# Fitting a nanobody to a bacterial aspartic protease

A phenylalanine on a strand of a bacterial clan AA aspartic protease offered a broad aromatic surface, and the starting nanobody in this design run gathered its CDR2 side chains around it. Every structure and effect described here came from computer prediction, and none was measured.

Target sequence: MGIVYSKILLKNPRLPHLAVEIDALADTGSLYLCIPKHICAKLQLDVIGEKELLLADSSVGKLPYAGPIELRFKNRVAFTGAVVLGDEVLIGAIPMEDMDLVIVPRTRTLDVNPASPDIARAILKQNRITYLVQNSEVAQ

Starting nanobody: EVQLVESGGGLVQAGESLRLSCAASGSISGADAVGWYRQPPGKQREGVAAIFPGDIKYYAESVKGRFAISKANAKNTVYLQMNSLRPEDTAVYYCKVLIGDRLYWGQGTQVTVSS

Predicted starting complex, target first:
């Protein structure tokens, strides 16, 4: 998989004049929206918790979780938090699922899923669409 | 692990109120976010209201002052009080919970506001 960057908008929904448009790395190897300290500071985000993450050196790190954030990409929006980590903005699996985004490998782009009209089917764990079904009892 | 079931939708006339409920099958007290999204007919899903840790609440501009989000942790339930409903509030309303590194959605409840 090649490197995929896309322009996104990050806003502080509590202070809406604080917004930044920035390139973000689409990273399916990460769970969270991740933002650098300087972006967190620029948006004046509050630290609202901590996340324990498995880091690249196999250690477990406790990292600040900041928010709330209004994340926008094309016609999609998510209200979420972000792990304060690293030196560039990363869009991991959770924000991509929240906004129903896909990576298009041929063009190396992040895009909205044009064919998913039923958000419940795309997200529910009982389905075999693209997600692991753990305890689904329903054939749907 | 967490199932979300929305209820309280229906057909109402403009100016009336509805209260939506989202019952979770497990604890939501440690959630990173709980909230409501809606999908109007022929449009993309949009955010309506959310609660973050510390009881920090957010509302979309189109519903601010008319809608109120709350949660009852003891009942594992998220509520959306919708007042002064307008036809543009017509949508399927979805509950969302981000907890335990997982994102959960309900199946949605229909709200239809007639003029």
């Amino acid at each position: 998989m090649g490197i995929v960057y896309s322009k996104i908008l990050l806003k502080n929904p509590r202070l809406p004049h604080l917004a930044v448009e920035i390139d973000a790395l689409a990273d399916t190897g990460s769970l969270y929206l991740c933002i650098p300290k300087h972006i967190c500071a620029k948006l004046q985000l509050d630290v609202i918790g901590e996340k324990e993450l498995l880091l690249a050196d196999s250690s477990v790190g406790k990292l600040p979780y900041a928010g709330p954030i209004e994340l926008r990409f094309k016609n999609r929006v998510a209200f979420t938090g972000a792990v304060v980590l690293g030196d560039e903005v990363l869009i991991g699996a959770i924000p991509m699922e929240d906004m129903d985004l896909v990576i298009v490998p041929r063009t190396r782009t992040l895009d909205v899923n044009p064919a998913s009209p039923d958000i419940a089917r795309a997200i529910l764990k009982q389905n075999r669409i693209t997600y692991l079904v753990q305890n689904s009892e329903v054939a749907q | 692990e967490v199932q979300l079931v929305e209820s309280g939708g229906g057909l109402v006339q403009a100016g009336e109120s509805l209260r939506l409920s989202c019952a979770a099958s497990g604890s939501i007290s440690g959630a990173d976010a709980v909230g409501w999204y809606r999908q109007p007919p022929g449009k993309q899903r949009e955010g309506v209201a959310a609660i973050f840790p510390g009881d920090i609440k957010y509302y979309a501009e189109s519903v601010k002052g008319r809608f109120a989000i709350s949660k009852a942790n003891a009942k594992n339930t998220v509520y959306l009080q919708m007042n002064s409903l307008r036809p543009e509030d017509t949508a399927v309303y979805y509950c969302k919970v981000l907890i335990g590194d997982r994102l959960y959605w309900g199946q949605g409840t229909q709200v239809t506001v007639s003029s």

That phenylalanine was the target's Phe79. Elsewhere, the nanobody's CDR1 reached target Lys51 and Tyr65, while CDR3 lay against the helical target residues Ile94, Glu97 and Asp98. Numbering is sequential along each chain and follows no antibody scheme. A script chose the mutations, all in the nanobody, and made each mutant from the best design so far, called the baseline.

## Ile56→Leu + Leu103→Ile

Ile56 in CDR2 rested on target Arg14 and Pro68, and Leu103 in CDR3 on target Glu97 and Asp98. Against the baseline, the pair lowered predicted affinity and was dropped.

Leu56 only grazed the target, although Ile103 kept the old partners and added target Ile94. Moving a methyl branch may have loosened the fit at 56, but neither mutation was tested alone.

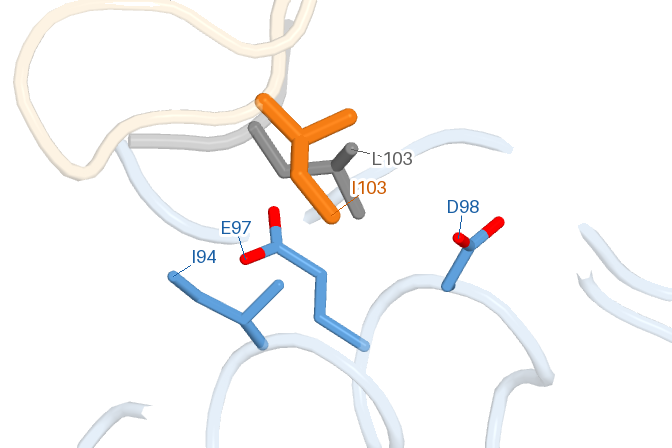
Leu103→Ile beside target Ile94, Glu97 and Asp98, with the old side chain gray, the new one orange and the target's residues blue. Each close-up shows one of several predicted models, with close polar atoms joined by dashes; the text follows the consensus of the predictions, so the two can differ.

## Asp32→Ser + Tyr58→Trp + Tyr104→Phe

Asp32 in CDR1 formed a salt bridge with target Lys51 and leaned on Tyr65. Tyr58 in CDR2 touched target Pro13 and Phe79 and hydrogen-bonded to Glu70, while Tyr104 in CDR3 had no steady partner. Predicted binding went down sharply.

The mutant could not be placed reliably on the target. Losing both the aspartate's charge and the Tyr58 hydroxyl was a plausible cause.

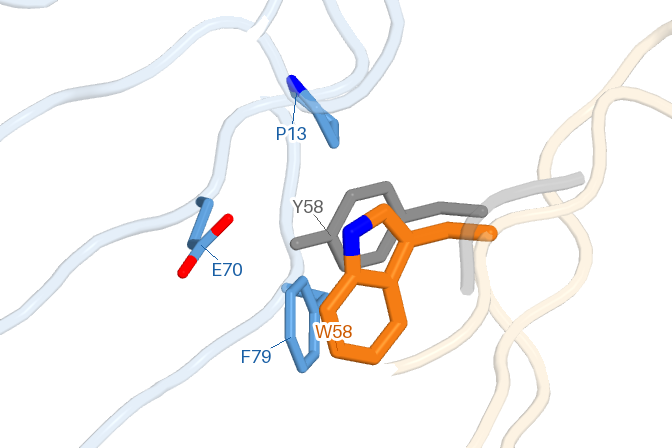
Tyr58→Trp with target Pro13, Glu70 and Phe79.

## Asp32→Lys + Pro53→Leu + Leu98→Gln

Asp32 paired with target Lys51, Pro53 in CDR2 met target Ile48, and Leu98 in CDR3 met target Ile94. The prediction flagged a large fall in affinity.

No dependable binding geometry emerged. Lys32 would probably have repelled the target's lysine, and Gln98 would have put a polar amide against a hydrocarbon side chain.

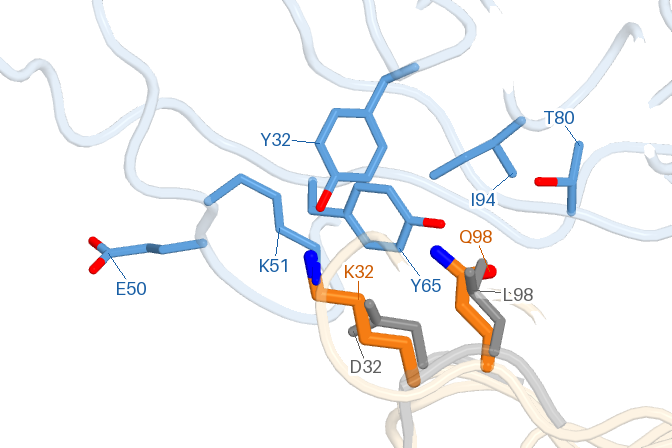
Asp32→Lys + Leu98→Gln laid onto the earlier design's pose, near target Lys51, Tyr65 and Ile94.

## Phe52→Lys + Ile56→Tyr + Tyr58→Asp

In CDR2, Phe52 covered target Pro68, Phe79 and Thr80. Ile56 touched target Arg14 and Pro68, and Tyr58 reached target Pro13, Glu70 and Phe79. The thing to know about this mutant is that it greatly weakened the modelled interaction.

Its position on the target was uncertain. Trading aromatic rings for charges likely stripped the nonpolar cover from target Phe79.

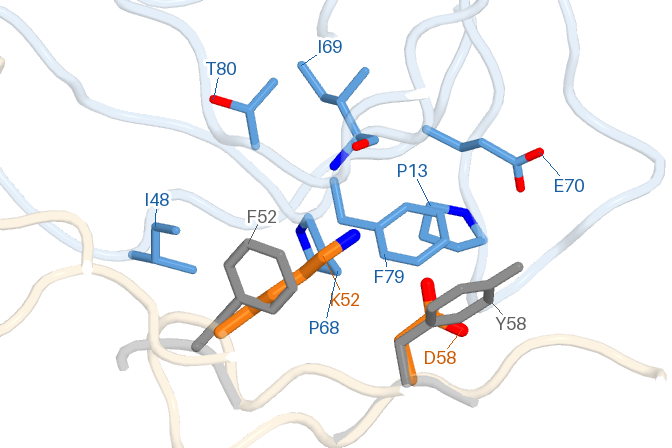
Phe52→Lys + Tyr58→Asp laid onto the earlier design's pose, near target Pro68, Glu70 and Phe79.

## Ala50→Gln + Phe52→Val + Leu103→Phe

Ala50 and Phe52 in CDR2 both sat against target Phe79, and Leu103 lay along target Glu97 and Asp98. The calculations indicated that these mutations strongly disfavored complex formation.

There was no trustworthy structure to inspect. Glutamine may have crowded a small space, or valine left a gap where the ring had been.

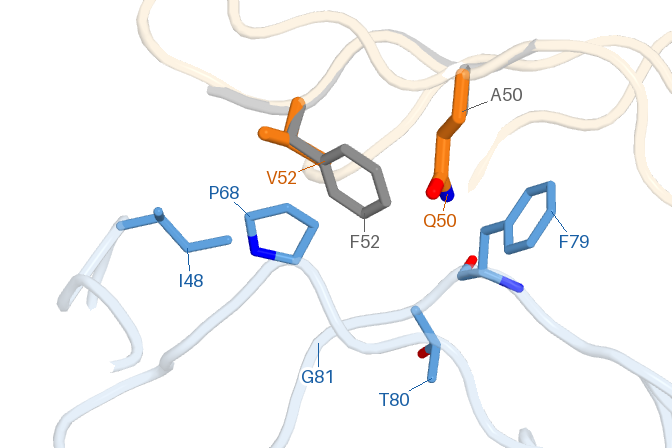
Phe52→Val + Ala50→Gln laid onto the earlier design's pose, near target Pro68, Phe79 and Thr80.

## Asp32→Gln

This time Asp32, the partner of target Lys51 and Tyr65, changed alone. Versus the baseline, the mutant was predicted to be the weaker binder.

Gln32 merely brushed target Lys51, and the nanobody shifted. Pro53 left target Ile48 and Tyr58 lost its hydrogen bond to target Glu70, though Leu103 gained target Ile94. A neutral amide cannot form a salt bridge, which had probably helped to hold this arrangement.

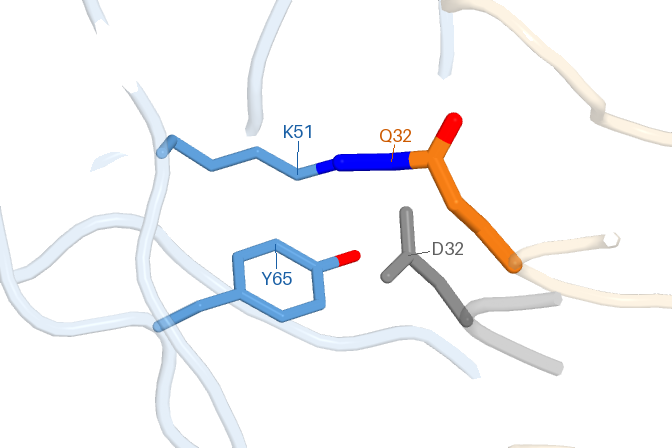
Asp32→Gln with target Lys51 and Tyr65.

## Phe52→His + Leu98→Tyr + Tyr104→Arg

Phe52 lay on target Pro68, Phe79 and Thr80, Leu98 touched target Ile94, and Tyr104 made no lasting contact. Relative to the baseline, predicted affinity dropped steeply.

The complex did not settle into a clear arrangement. Histidine, smaller and more polar than phenylalanine, may have suited that nonpolar patch poorly, though the other mutations could share the blame.

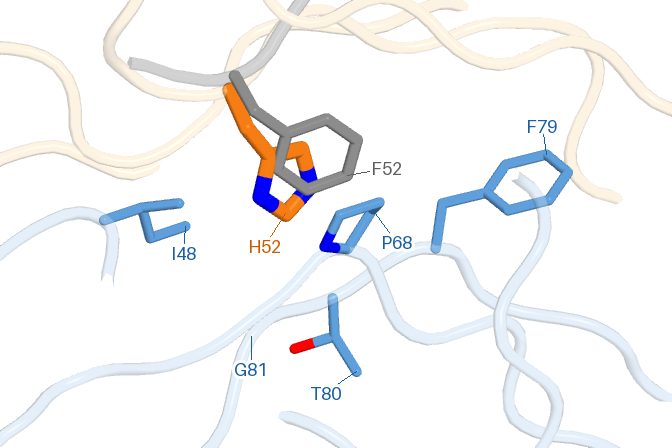
Phe52→His with target Ile48, Pro68, Phe79 and Thr80.

## Gly54→Leu

Gly54 in CDR2 had no side chain and no consistent contact with the target. With leucine there, predicted binding went up, and this mutant became the baseline.

Leu54 settled against target Ile48, and Asp101 in CDR3 picked up target Leu31. The gain plausibly came from adding hydrophobic contact without giving up an existing one.

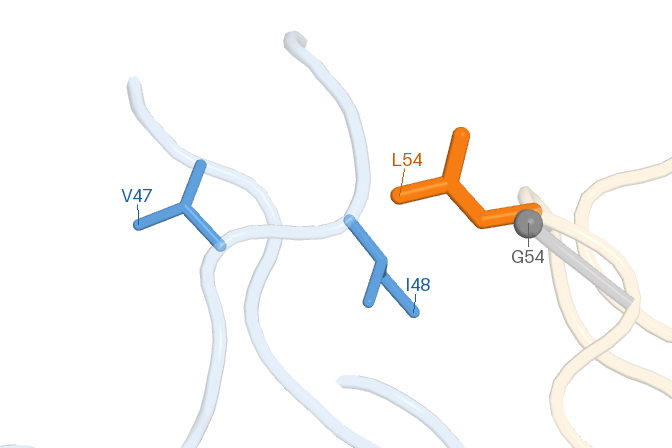
Gly54→Leu with target Val47 and Ile48.

## Asp32→Glu + Leu54→Tyr + Tyr58→Gln

Asp32 held target Lys51, the new Leu54 touched target Ile48, and Tyr58 spanned target Pro13, Glu70 and Phe79. Computed affinity came back far lower.

The mutant found no convincing placement. Glutamate kept the charge at 32, so its extra length, the bulk at 54 or the missing ring at 58 could each have been responsible.

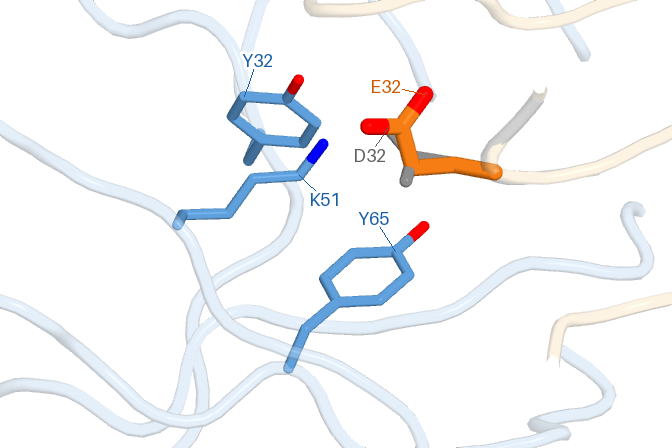
Asp32→Glu laid onto the earlier design's pose, near target Tyr32, Lys51 and Tyr65.

## Leu103→Gly

Leu103 rested against target Glu97 and Asp98. Removing its side chain greatly weakened the predicted interaction.

Gly103 made no stable contact, and the nanobody's Asp101 lost its salt bridge to target Lys51. Even acidic residues offer carbon atoms to pack against, and leucine probably used them to brace CDR3, which flexible glycine could not do.

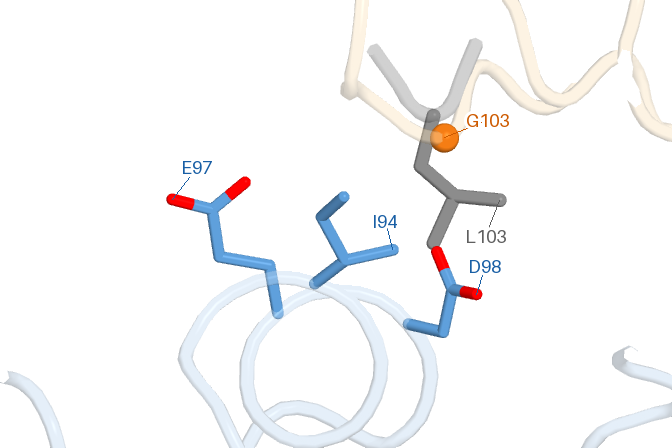
Leu103→Gly with target Ile94, Glu97 and Asp98.

## Leu98→Asn

Leu98 made a hydrophobic contact with target Ile94. The calculations indicated that asparagine disfavored complex formation.

Asn98 only skimmed target Tyr65 and Ile94. The nanobody moved, bringing framework Gln39 onto target Ile119 but breaking the salt bridge from Asp101 to target Lys51. A polar amide was apparently a poor partner for isoleucine.

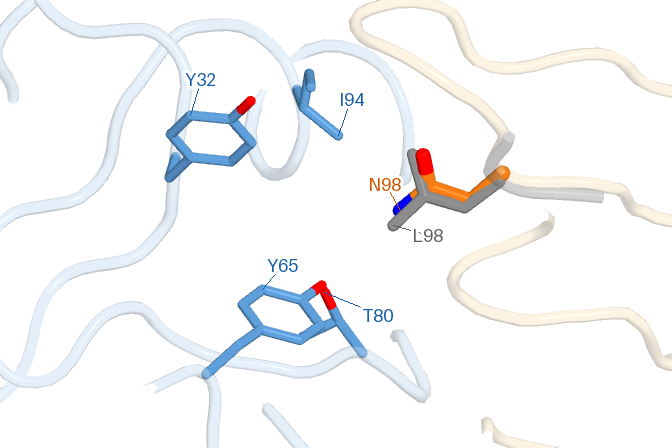
Leu98→Asn with target Tyr32, Tyr65, Thr80 and Ile94.

## Phe52→Ser + Ile56→Ser + Tyr58→Phe

Together, Phe52 and Ile56 covered target Arg14, Ile48, Pro68, Phe79 and Thr80, while Tyr58 hydrogen-bonded to target Glu70. Versus the baseline, this mutant was expected to be a much weaker binder.

Its docking was unresolved. The small, polar serines likely removed too much of CDR2's hydrophobic surface.

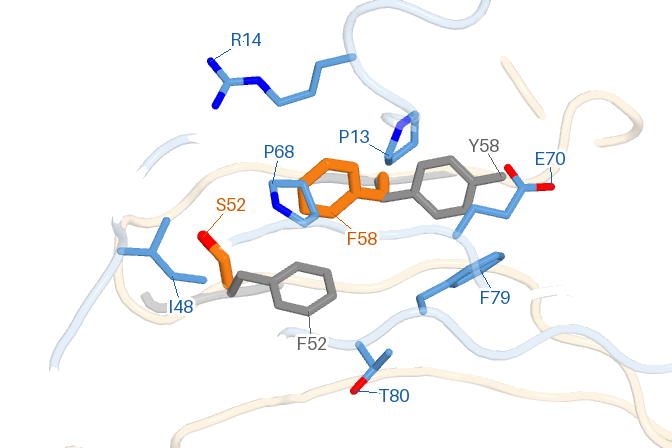
Tyr58→Phe + Phe52→Ser laid onto the earlier design's pose, near target Pro13, Pro68, Glu70 and Phe79.

## Lys57→Thr + Tyr58→Ala

Lys57 in CDR2 had no regular partner, whereas Tyr58 engaged target Pro13, Glu70 and Phe79. The pair raised predicted affinity above the baseline, and both were carried forward.

Thr57 only grazed target Arg14 and Pro68. Ala58 gave up the hydrogen bond but nestled against target Pro13, Pro68 and Phe79. The nanobody shifted, so that its Gly47 made a backbone-to-backbone hydrogen bond with target Val77 and its Ala60 reached target Phe79. The smaller residue at 58 may have let the framework approach the target's strand.

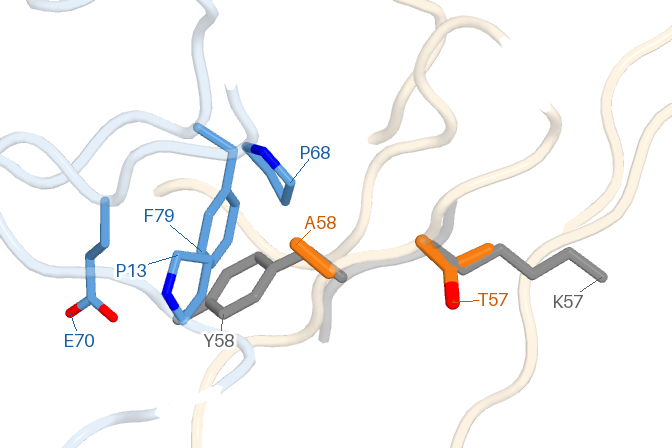
Tyr58→Ala + Lys57→Thr with target Pro13, Pro68, Glu70 and Phe79.

## Leu54→Gly + Ala58→Tyr

Leu54 now only brushed target Val47 and Ile48, while Ala58 sat against target Pro13, Pro68 and Phe79. With both starting residues restored, predicted binding went far down.

Gly54 held no contact, and Tyr58 touched target Pro13 and Phe79. The backbone bond to target Val77 vanished, as did the packing of framework Tyr37 against target Ala78 and Asp98. This fit the idea that a ring at 58 held the framework away, and suggested that Thr57 alone was not enough.

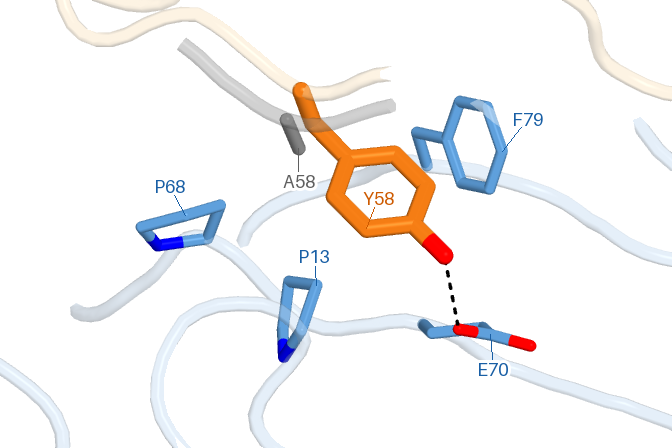
Ala58→Tyr with target Pro13, Pro68, Glu70 and Phe79.

## Ala33→Ile + Ile99→Ala + Gly100→Asp

Ala33 in CDR1 and Ile99 and Gly100 in CDR3 all lacked steady target contacts. The prediction flagged a rise in affinity, making this mutant the baseline.

Ile33 lay against target Tyr65, while Ala99 and Asp100 remained unengaged. Asp32 lost target Lys51 and Tyr65, and Ala60 left target Phe79. The new hydrophobic contact may have outweighed those losses, although an effect on the shape of CDR3 was also possible.

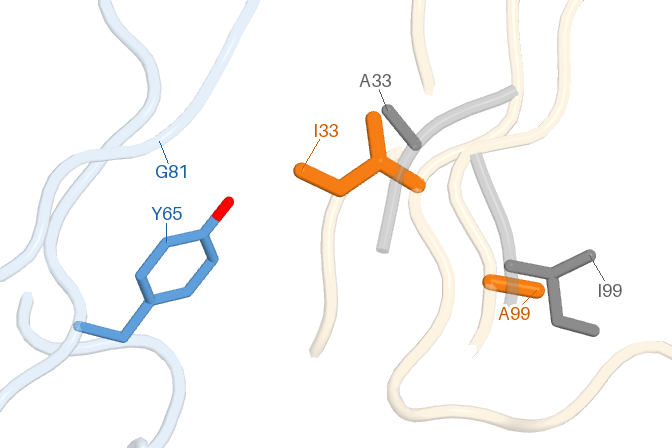
Ala33→Ile + Ile99→Ala with target Tyr65 and Gly81.

## Leu98→Phe

Leu98 still rested on target Ile94. Phenylalanine left the modelled interaction about as strong as before, so leucine stayed.

Phe98 kept that contact, while Ile33 lost target Tyr65. Position 98 seemed to accept a larger hydrophobic group without profiting from it.

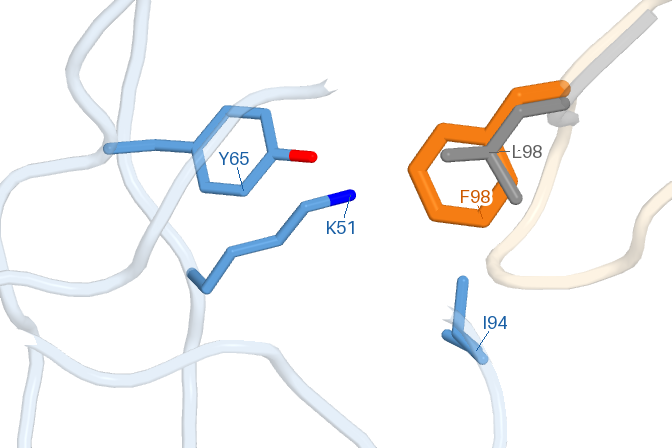
Leu98→Phe with target Lys51, Tyr65 and Ile94.

## Ala58→Phe + Arg102→Met + Leu103→Lys

Ala58 touched target Pro13, Pro68 and Phe79. In CDR3, Arg102 had no fixed partner and Leu103 lay across target Ile94, Glu97 and Asp98. The calculations indicated that the combination strongly disfavored complex formation, and it was dropped.

Phe58 added target Arg14, Met102 skimmed target Asn127 and Arg128, and Lys103 stayed against the acidic pair while hydrogen-bonding to the backbone of target Ile94. However, the backbone bond to target Val77 disappeared, along with packing against target Tyr65 and Arg76. A ring at 58 may again have displaced the framework, though it was not tested alone.

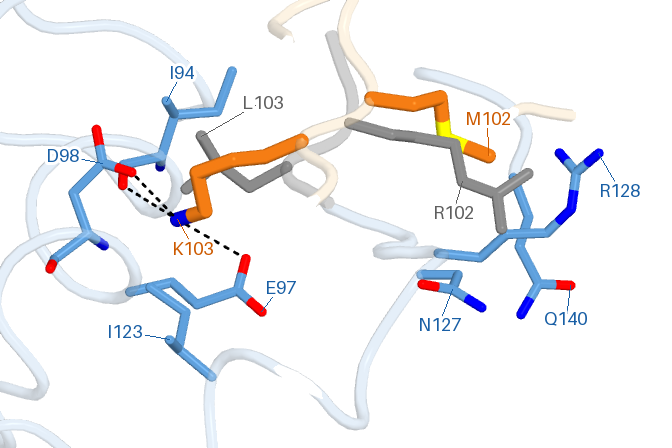
Leu103→Lys + Arg102→Met with target Ile94, Glu97, Asp98, Asn127 and Arg128.

## The resulting design

The best design carried Ala33→Ile + Gly54→Leu + Lys57→Thr + Tyr58→Ala + Ile99→Ala + Gly100→Asp. It was predicted to bind far better than the start, and its interface was modelled with confidence.

Final nanobody: EVQLVESGGGLVQAGESLRLSCAASGSISGADIVGWYRQPPGKQREGVAAIFPLDITAYAESVKGRFAISKANAKNTVYLQMNSLRPEDTAVYYCKVLADDRLYWGQGTQVTVSS

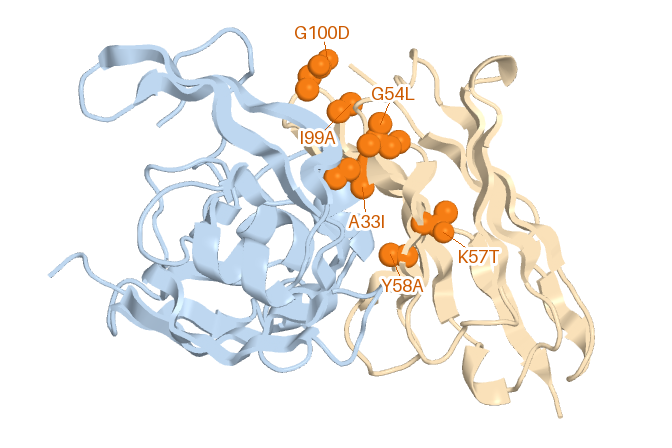
The whole final complex, with the target pale blue, the nanobody pale orange and the side chains that differ from the start as orange spheres.

## What this target wants from a binder

The predictions favored close, nonpolar cover over target Phe79, Pro68 and Ile48, supplied by the nanobody's Phe52 with Ala50, Pro53, Ile56 and Ala58. Leucine at 54 helped when introduced, although its contact later faded. Alanine at 58 went with a framework backbone bond to target Val77, and the framework also reached target Arg76 through Gln44 and target Ile119 through Gln39, Arg45 and Tyr94.

Against target Ile94, Glu97 and Asp98, the predictions favored hydrophobic CDR3 residues: leucine or phenylalanine at 98, and leucine at 103. Salt bridges accompanied them, from Lys96 to target Asp98 and from Asp101 to target Lys51. In CDR1, aspartate beat glutamine at 32, though in the final design only Ile33 held a contact, with target Tyr65.

The clearest things to avoid were glycine at 103 and asparagine at 98, each tested alone. Combined mutants also argued, less directly, against replacing Phe52 or putting an aromatic ring back at 58.